A minibinder against a Campylobacter tautomerase

The surface we are covering is a strand and a neighbouring helix, with their adjoining loops, on a 4-oxalocrotonate tautomerase family protein from Campylobacter. Our 94-residue binder meets it with a strand, some loops and its second helix. Every structure and outcome here is a computed prediction, and no affinity has been measured.

The target sequence: MPYVSIKFSSPMPTKDEQDQVAKEITEILVKNLGKNPDRTVITFEEVKAESFYFAGDSVANKRSKNG

The starting binder: GFEIIDEDDGVVRVVAPEVEGNVIRLDVAVMSKEVYEEMKKEGLDPAEFGGKPLYSPVKIPLDPDDYISDKQKLKVIKDIAKVMFKLQKKLLNR

Backbone model:
Amino acid sequence: MPYVSIKFSSPMPTKDEQDQVAKEITEILVKNLGKNPDRTVITFEEVKAESFYFAGDSVANKRSKNG
Amino acid sequence: GFEIIDEDDGVVRVVAPEVEGNVIRLDVAVMSKEVYEEMKKEGLDPAEFGGKPLYSPVKIPLDPDDYISDKQKLKVIKDIAKVMFKLQKKLLNR
């Protein structure tokens, strides 16, 4: 069962963008890997900037240093 | 190494895909064309050192019991990378 989770710090993709991305990824997995679309799960999750870290520092800290 | 690249309007988006066990990992990097070319000239990996699109790497878990050829993996990687490039472009313009 494919489970694809994409986390965003912000901005979130719009509903229309999420609908399109979810449709396209599902089609790729079905057509190329023979996955069952009814068992293909895709989630879009927002993570607050103070909780999203890369390079050892939060997005919130990186934004305050730049702005 | 192997890279999937999109160049549009002086901006380069690149993925050097990784397969870690039974997981395909796609981590997009974004940079100007000039920075991309300078990294390549200096032997740096643009996918590692480029800017990040403010979303997590996309991870596609594979069932260990599935017989998935390298050709199938490559097709999935290329097609999903293109989807993520398009999304990143929309997020950047906002």

Edits are always in the binder. We compare each mutant with the reference, the best design so far, beginning with this starting sequence.

We open with S56M+P61I. Loop residue S56 hydrogen bonds to the backbone of target K7, and strand residue P61 rests on target Y3. The computed verdict is beneficial, and this mutant becomes the reference, with both edits carried forward.

The binder shifts its pose. M56 lies against target F8, binder Y55 moves from target I6 and F8 to F52 and F54, and I61 adds a backbone hydrogen bond with target Y3. Isoleucine has the backbone NH that proline lacks, so better strand pairing is a plausible reason, though the edits share the credit.

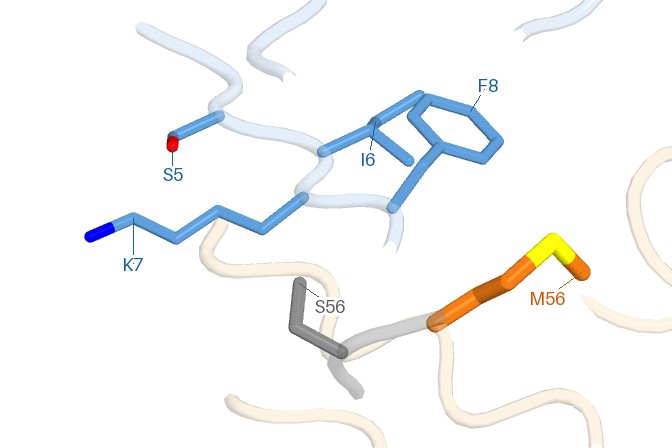
S56M beside target S5, I6, K7 and F8, with the old side chain gray, the new one orange and the target's residues blue. Only one of the repeated predictions is pictured each time, with dashes for its possible hydrogen bonds; the discussion ignores those that don't recur across predictions.

Next is L44I+V76T. L44 sits in a loop without lasting target contact, while V76, in the helix, touches target I28, N32 and L33. Given these edits, the model expects improved binding, and we keep both in the new reference.

I44 stays clear of the target. T76 still meets target L33 and now hydrogen bonds to N32, while binder K52 picks up target F54. Threonine is close to valine in shape but offers a hydroxyl, which may suit this partly polar spot.

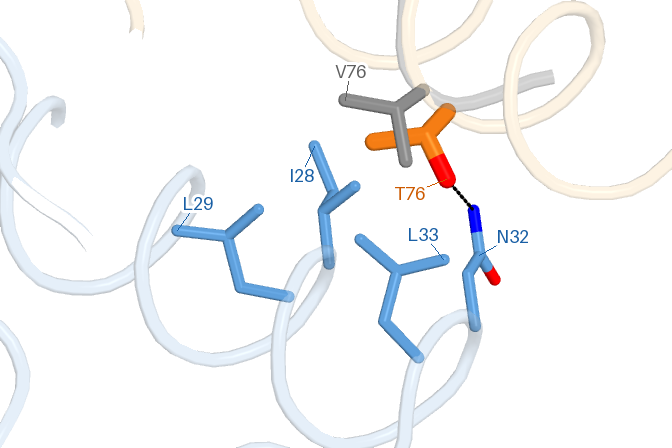
V76T with target I28, L29, N32 and L33.

In Y55E+M84W, we replace a loop tyrosine lying against target F52, F54 and V59, and a helix methionine touching target I6. This mutant looks, in the prediction, like a worse binder than the reference.

E55 only grazes target F8, and W84 makes little contact with I6 or F8. Glutamate is probably a poor substitute on an aromatic patch, and tryptophan may be too bulky to settle in.

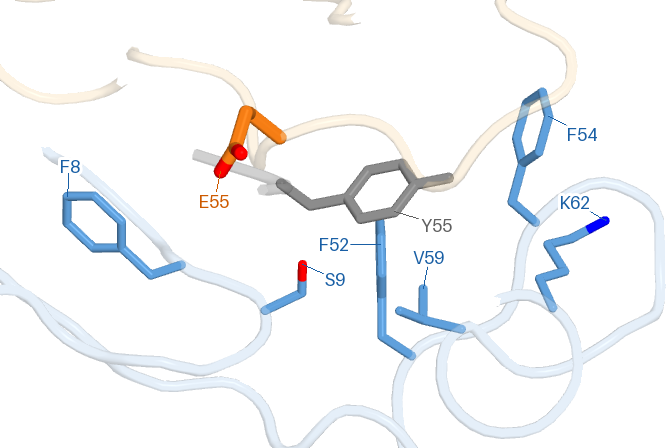
Y55E with target F8, S9, F52, F54, V59 and K62.

Now consider I68V+M84F. Loop residue I68 touches target L33, and M84 again starts on target I6. With these edits included, the binder is predicted to underperform the reference.

V68 keeps L33, and F84 reaches both I6 and I25 of the target. However, binder I80 loses I25 and T76 loses L33. A rigid ring may displace its neighbours where flexible methionine fits among them.

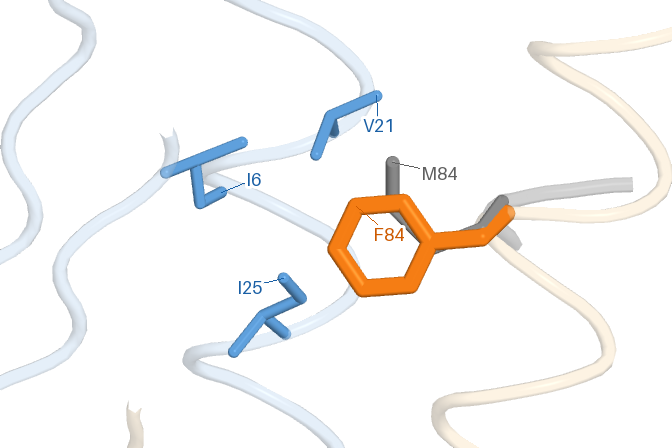
M84F with target I6, V21 and I25.

V58I+L74E changes a strand valine resting on target I6 and a helix leucine with no regular target partner. The modelled interaction suffers.

I58 still touches I6, E74 stays off the target, and only the contact of binder K52 with target F54 disappears. The contacts offer no clear explanation.

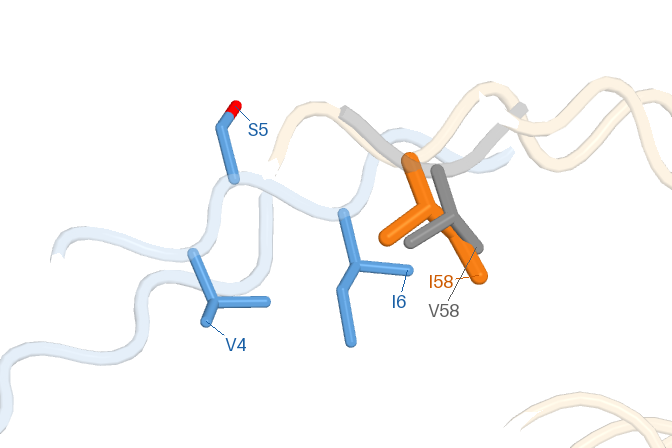
V58I with target V4, S5 and I6.

V58I+D66R pairs that same edit, at the valine on target I6, with a change to a loop aspartate that forms a salt bridge with target K35. The computed verdict is detrimental.

I58 now reaches target F8 as well, but R66 hardly meets K35, and binder I61 loses its side-chain contact with target Y3. Replacing an acid with a base beside a lysine is a likely cost. V58I could also contribute, since both mutants carrying it fall behind.

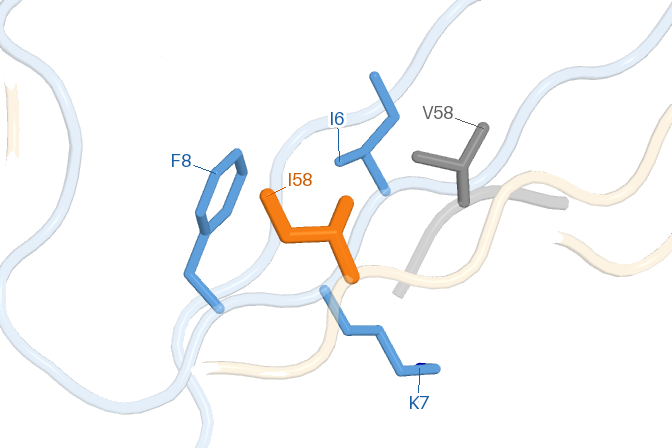
V58I with target I6, K7 and F8, the old binder overlaid on the new pose.

We turn to I80L+R94A. I80, in the helix, lies against target I25 and I28, and the terminal R94 forms a salt bridge with target E17. Given this pair, the model expects greatly diminished binding.

L80 retains I25 but lets go of I28, and A94 has no lasting contact. The differently branched leucine may fit the target helix less well, while alanine cannot pair with a charge. Either loss could matter.

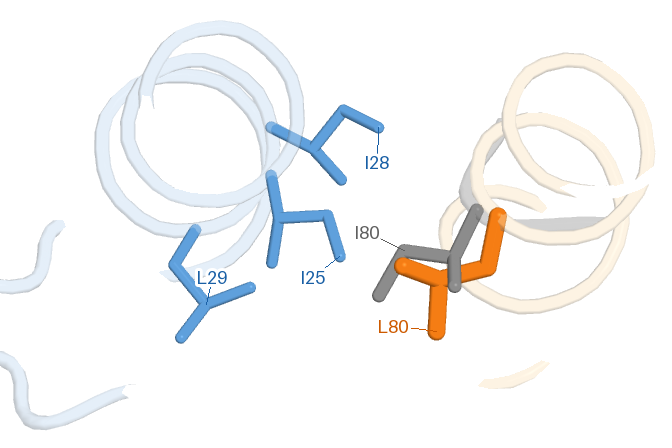
I80L with target I25, I28 and L29.

I61P+K90M restores the starting proline where I61 touches target Y3 and bonds to its backbone. It also replaces a helix lysine that just brushes target E17. The prediction makes this look like a far worse binder than the reference.

M90 settles against E17. P61 still touches Y3, but the backbone hydrogen bond is gone, as is the bond from binder T76 to target N32. This fits the idea that position 61 needs a backbone NH, although K90M prevents a clean test.

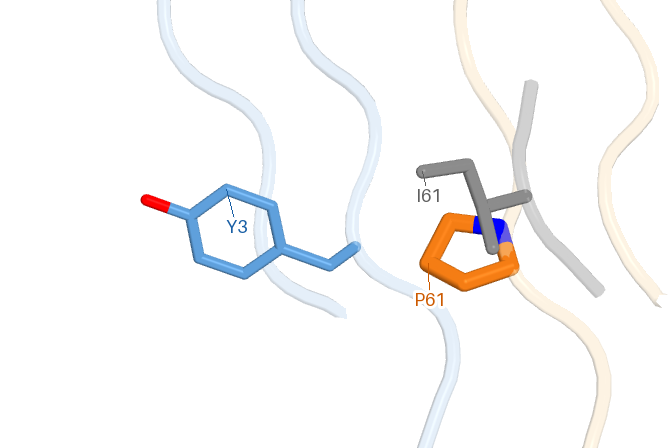
I61P with target Y3.

Both edits of D79S+K86R are in the helix. D79 touches target I28 and hydrogen bonds to N32, while K86 forms a salt bridge with target E24. With these included, the binder is expected to track the reference closely, so the reference stays.

R86 preserves the salt bridge, presumably because either base can serve. S79 keeps I28, but neither it nor binder T76 bonds to N32, so those hydrogen bonds seem dispensable here. Binder K52 also leaves target F54, which makes that contact a weak explanation for losses elsewhere.

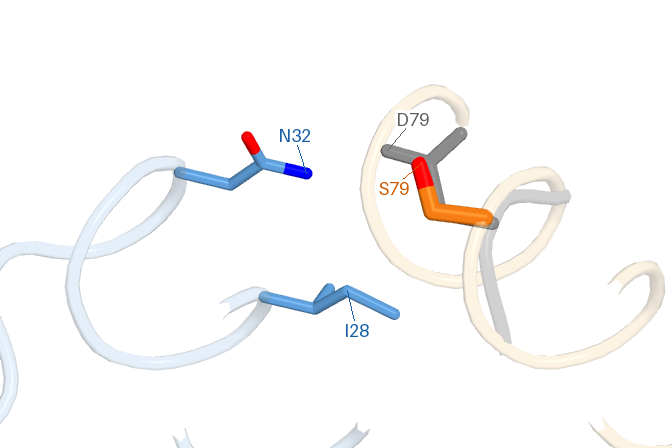
D79S with target I28 and N32.

L54F+D63Y alters two loops. L54 skims target S10 and P11. D63 touches target M1, hydrogen bonds to its backbone and forms a salt bridge with K35. The predicted interaction suffers.

The pose shifts, F54 on the binder finds no stable partner, and Y63 trades the aspartate's contacts for a backbone hydrogen bond with target Y3. Binder Y55 also leaves target F52 and V59. The new bond apparently cannot make up for these losses.

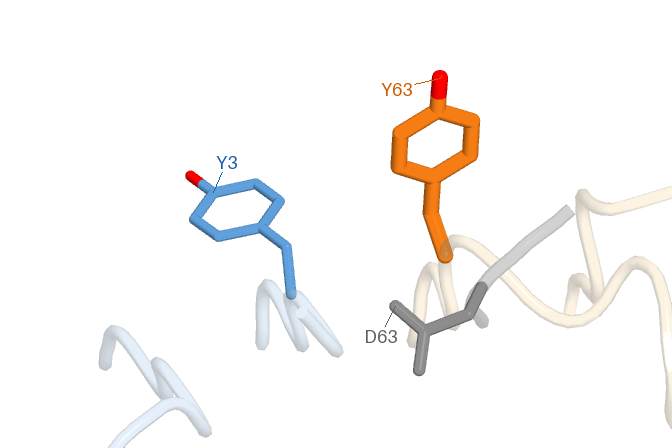
D63Y with target Y3, the old binder overlaid on the new pose.

L54K+L91K puts lysines in place of two leucines, the one skimming target S10 and P11 and a helix residue resting on target F8 and P13. The computed verdict is detrimental.

Neither lysine holds on to the target. L91 has more contact to lose, and its nonpolar partners offer nothing to a charge, so it is the likelier source of the loss.

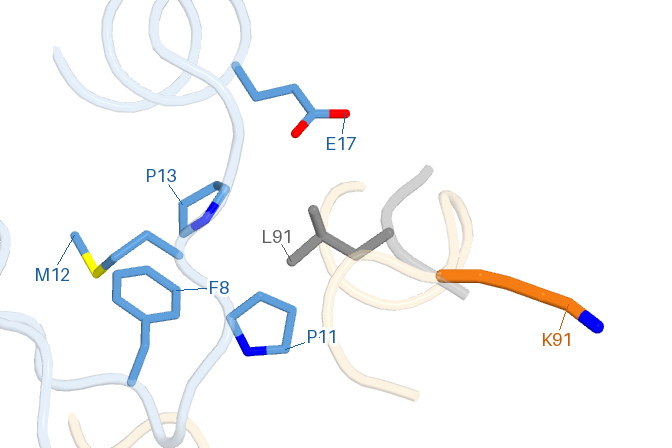
L91K with target F8, P11, M12, P13 and E17.

D63E+R94K preserves both charges, at the aspartate that engages target M1 and K35 and at the arginine paired with target E17. Given these edits, the model expects diminished binding.

E63 and K94 keep all those interactions, so the contacts do not explain the result. Side-chain length or salt-bridge geometry may matter at one or both sites.

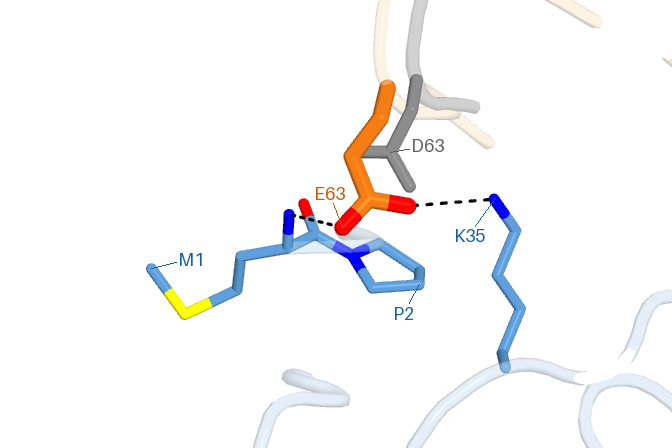
D63E with target M1, P2 and K35.

Then comes P57W+K86L. Loop residue P57 bonds to the backbone of target K7 and touches K7 and F52, while K86 pairs with target E24. In the model, this looks like a much worse binder than the reference.

W57 holds K7 but loses F52, and L86 no longer engages the target. Since the arginine mutant keeps the E24 bridge and holds its ground, the missing charge is a reasonable suspect. Losing proline's rigidity may also count.

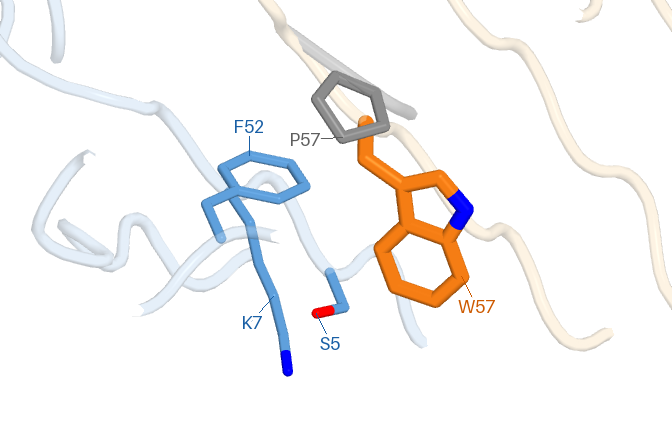
P57W with target S5, K7 and F52.

Y55V+D63Q revisits the tyrosine on target F52, F54 and V59 and the aspartate on target M1 and K35. With both edits in place, the binder is predicted to underperform the reference.

V55 manages only a faint contact with target R63. Q63, like tyrosine before it, bonds to the backbone of target Y3 and gives up M1 and K35. Valine is probably too small to span the aromatic patch, and glutamine has no charge for the lysine.

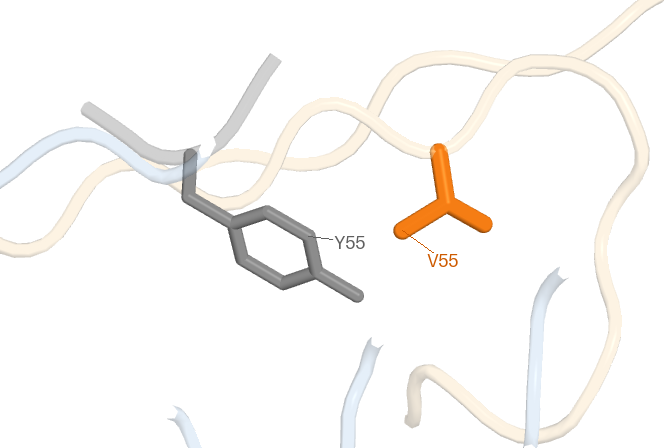
Y55V, with the old binder overlaid on the new pose and no target residue near enough to draw.

In K59E+L87V, the strand residue K59 makes a backbone hydrogen bond with target S5, and L87, in the helix, rests on target F8 and V21. The modelled interaction suffers.

E59 keeps its bond, which does not involve the side chain. V87 touches target V21 and P13 but loses F8, and binder M84 loses target I6. The shorter side chain may leave this hydrophobic pocket underfilled.

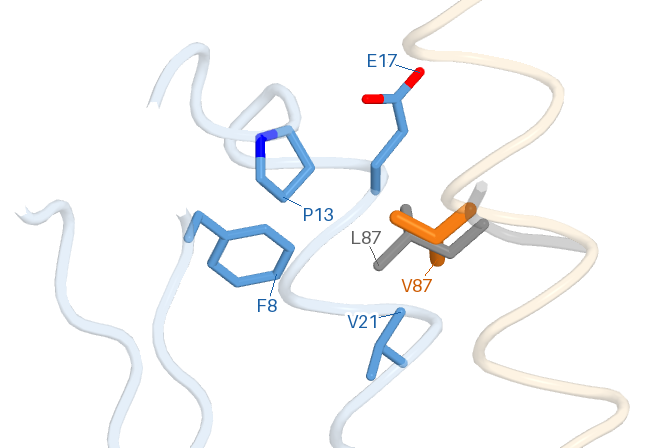
L87V with target F8, P13, E17 and V21.

V83Q+L87F changes neighbouring turns of the helix, where V83 touches target V21 and E24, and L87 touches target F8 and V21. The computed verdict is strongly detrimental.

Q83 retains only E24. F87 spreads across target F8, P13, E17, V21 and F44, yet binder I80 loses target I25 and I68 loses L33. The ring may push the helix out of place, or polar glutamine may cover V21 poorly. More contacts at one position need not mean a better fit.

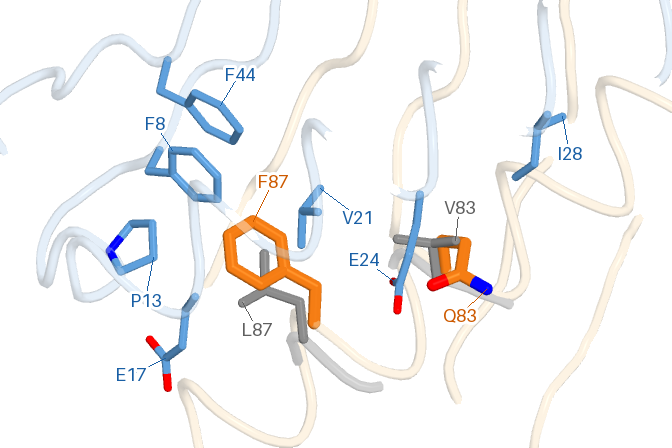
L87F and V83Q with target F8, P13, E17, V21, E24, I28 and F44.

Now take D79Q+R94D. D79 contacts target I28 and N32, and R94 pairs with target E17. Given these edits, the model expects sharply diminished binding.

Q79 keeps both contacts, whereas D94 brings a negative charge close to E17. With position 79 already appearing tolerant of serine, turning a salt bridge into repulsion is the likely cause.

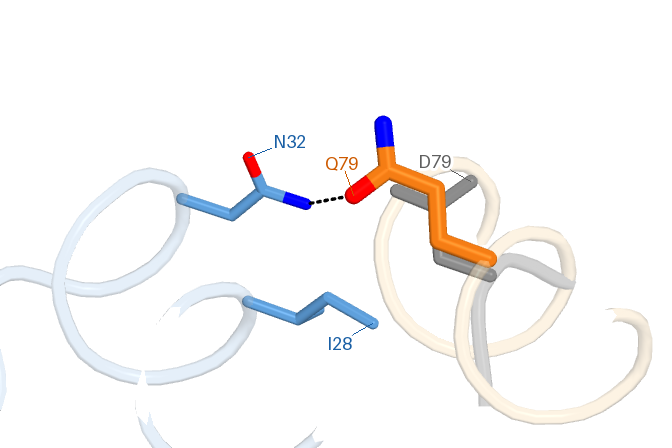
D79Q with target I28 and N32.

I80F+K90D replaces the isoleucine on target I25 and I28 and the lysine brushing target E17. By prediction, this mutant looks like a worse binder than the reference.

F80 adds target V4 and L29, but binder I68 and T76 both lose target L33. D90 again places an acid near E17. Crowding, repulsion or both could be responsible.

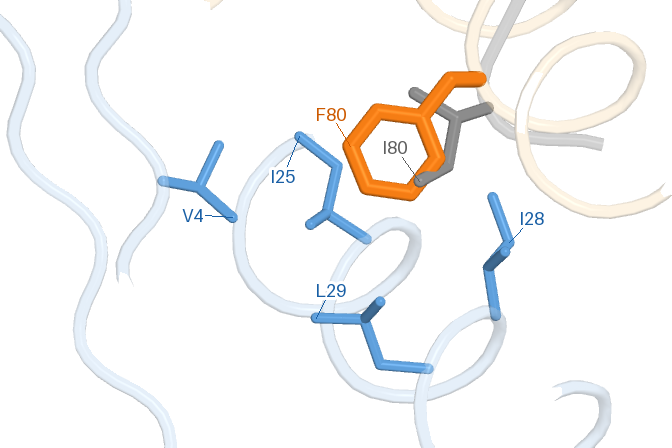
I80F with target V4, I25, I28 and L29.

The best design overall is therefore the second mutant, carrying L44I+S56M+P61I+V76T. It is predicted to bind far better than the start, and its interface is modelled with confidence.

Its sequence: GFEIIDEDDGVVRVVAPEVEGNVIRLDVAVMSKEVYEEMKKEGIDPAEFGGKPLYMPVKIILDPDDYISDKQKLKTIKDIAKVMFKLQKKLLNR

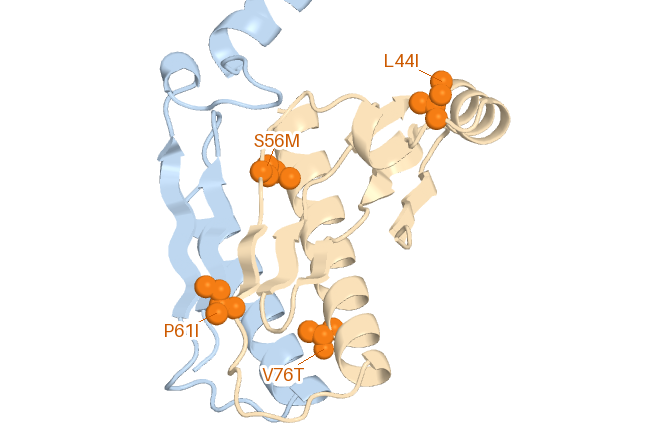
The whole final complex, with the target pale blue, the binder pale orange and the side chains that differ from the start as orange spheres.

So what does this target want? Because the edits come in pairs, advice on single positions remains an inference. The predictions favor backbone pairing of binder positions 57, 59 and 61 with target K7, S5 and Y3, with isoleucine rather than proline at 61. Nearby, they favor tyrosine at 55 and proline at 57 against target F52, methionine at 56 on target F8, and valine at 58 on target I6.

Along the binder helix, they favor threonine at 76 beside target N32 and L33, followed by medium-sized nonpolar side chains: I80, V83, M84, L87 and L91. Around that core, they favor aspartates at 63 and 66 for target K35, lysine or arginine at 86 for target E24, and arginine at 94 for target E17. Position 79 seems more forgiving.

What the predictions argue against is aromatic bulk at 80, 84 or 87, a shorter side chain at 87, charges on the hydrophobic patches under 55 and 91, a base facing target K35, and acids facing target E17.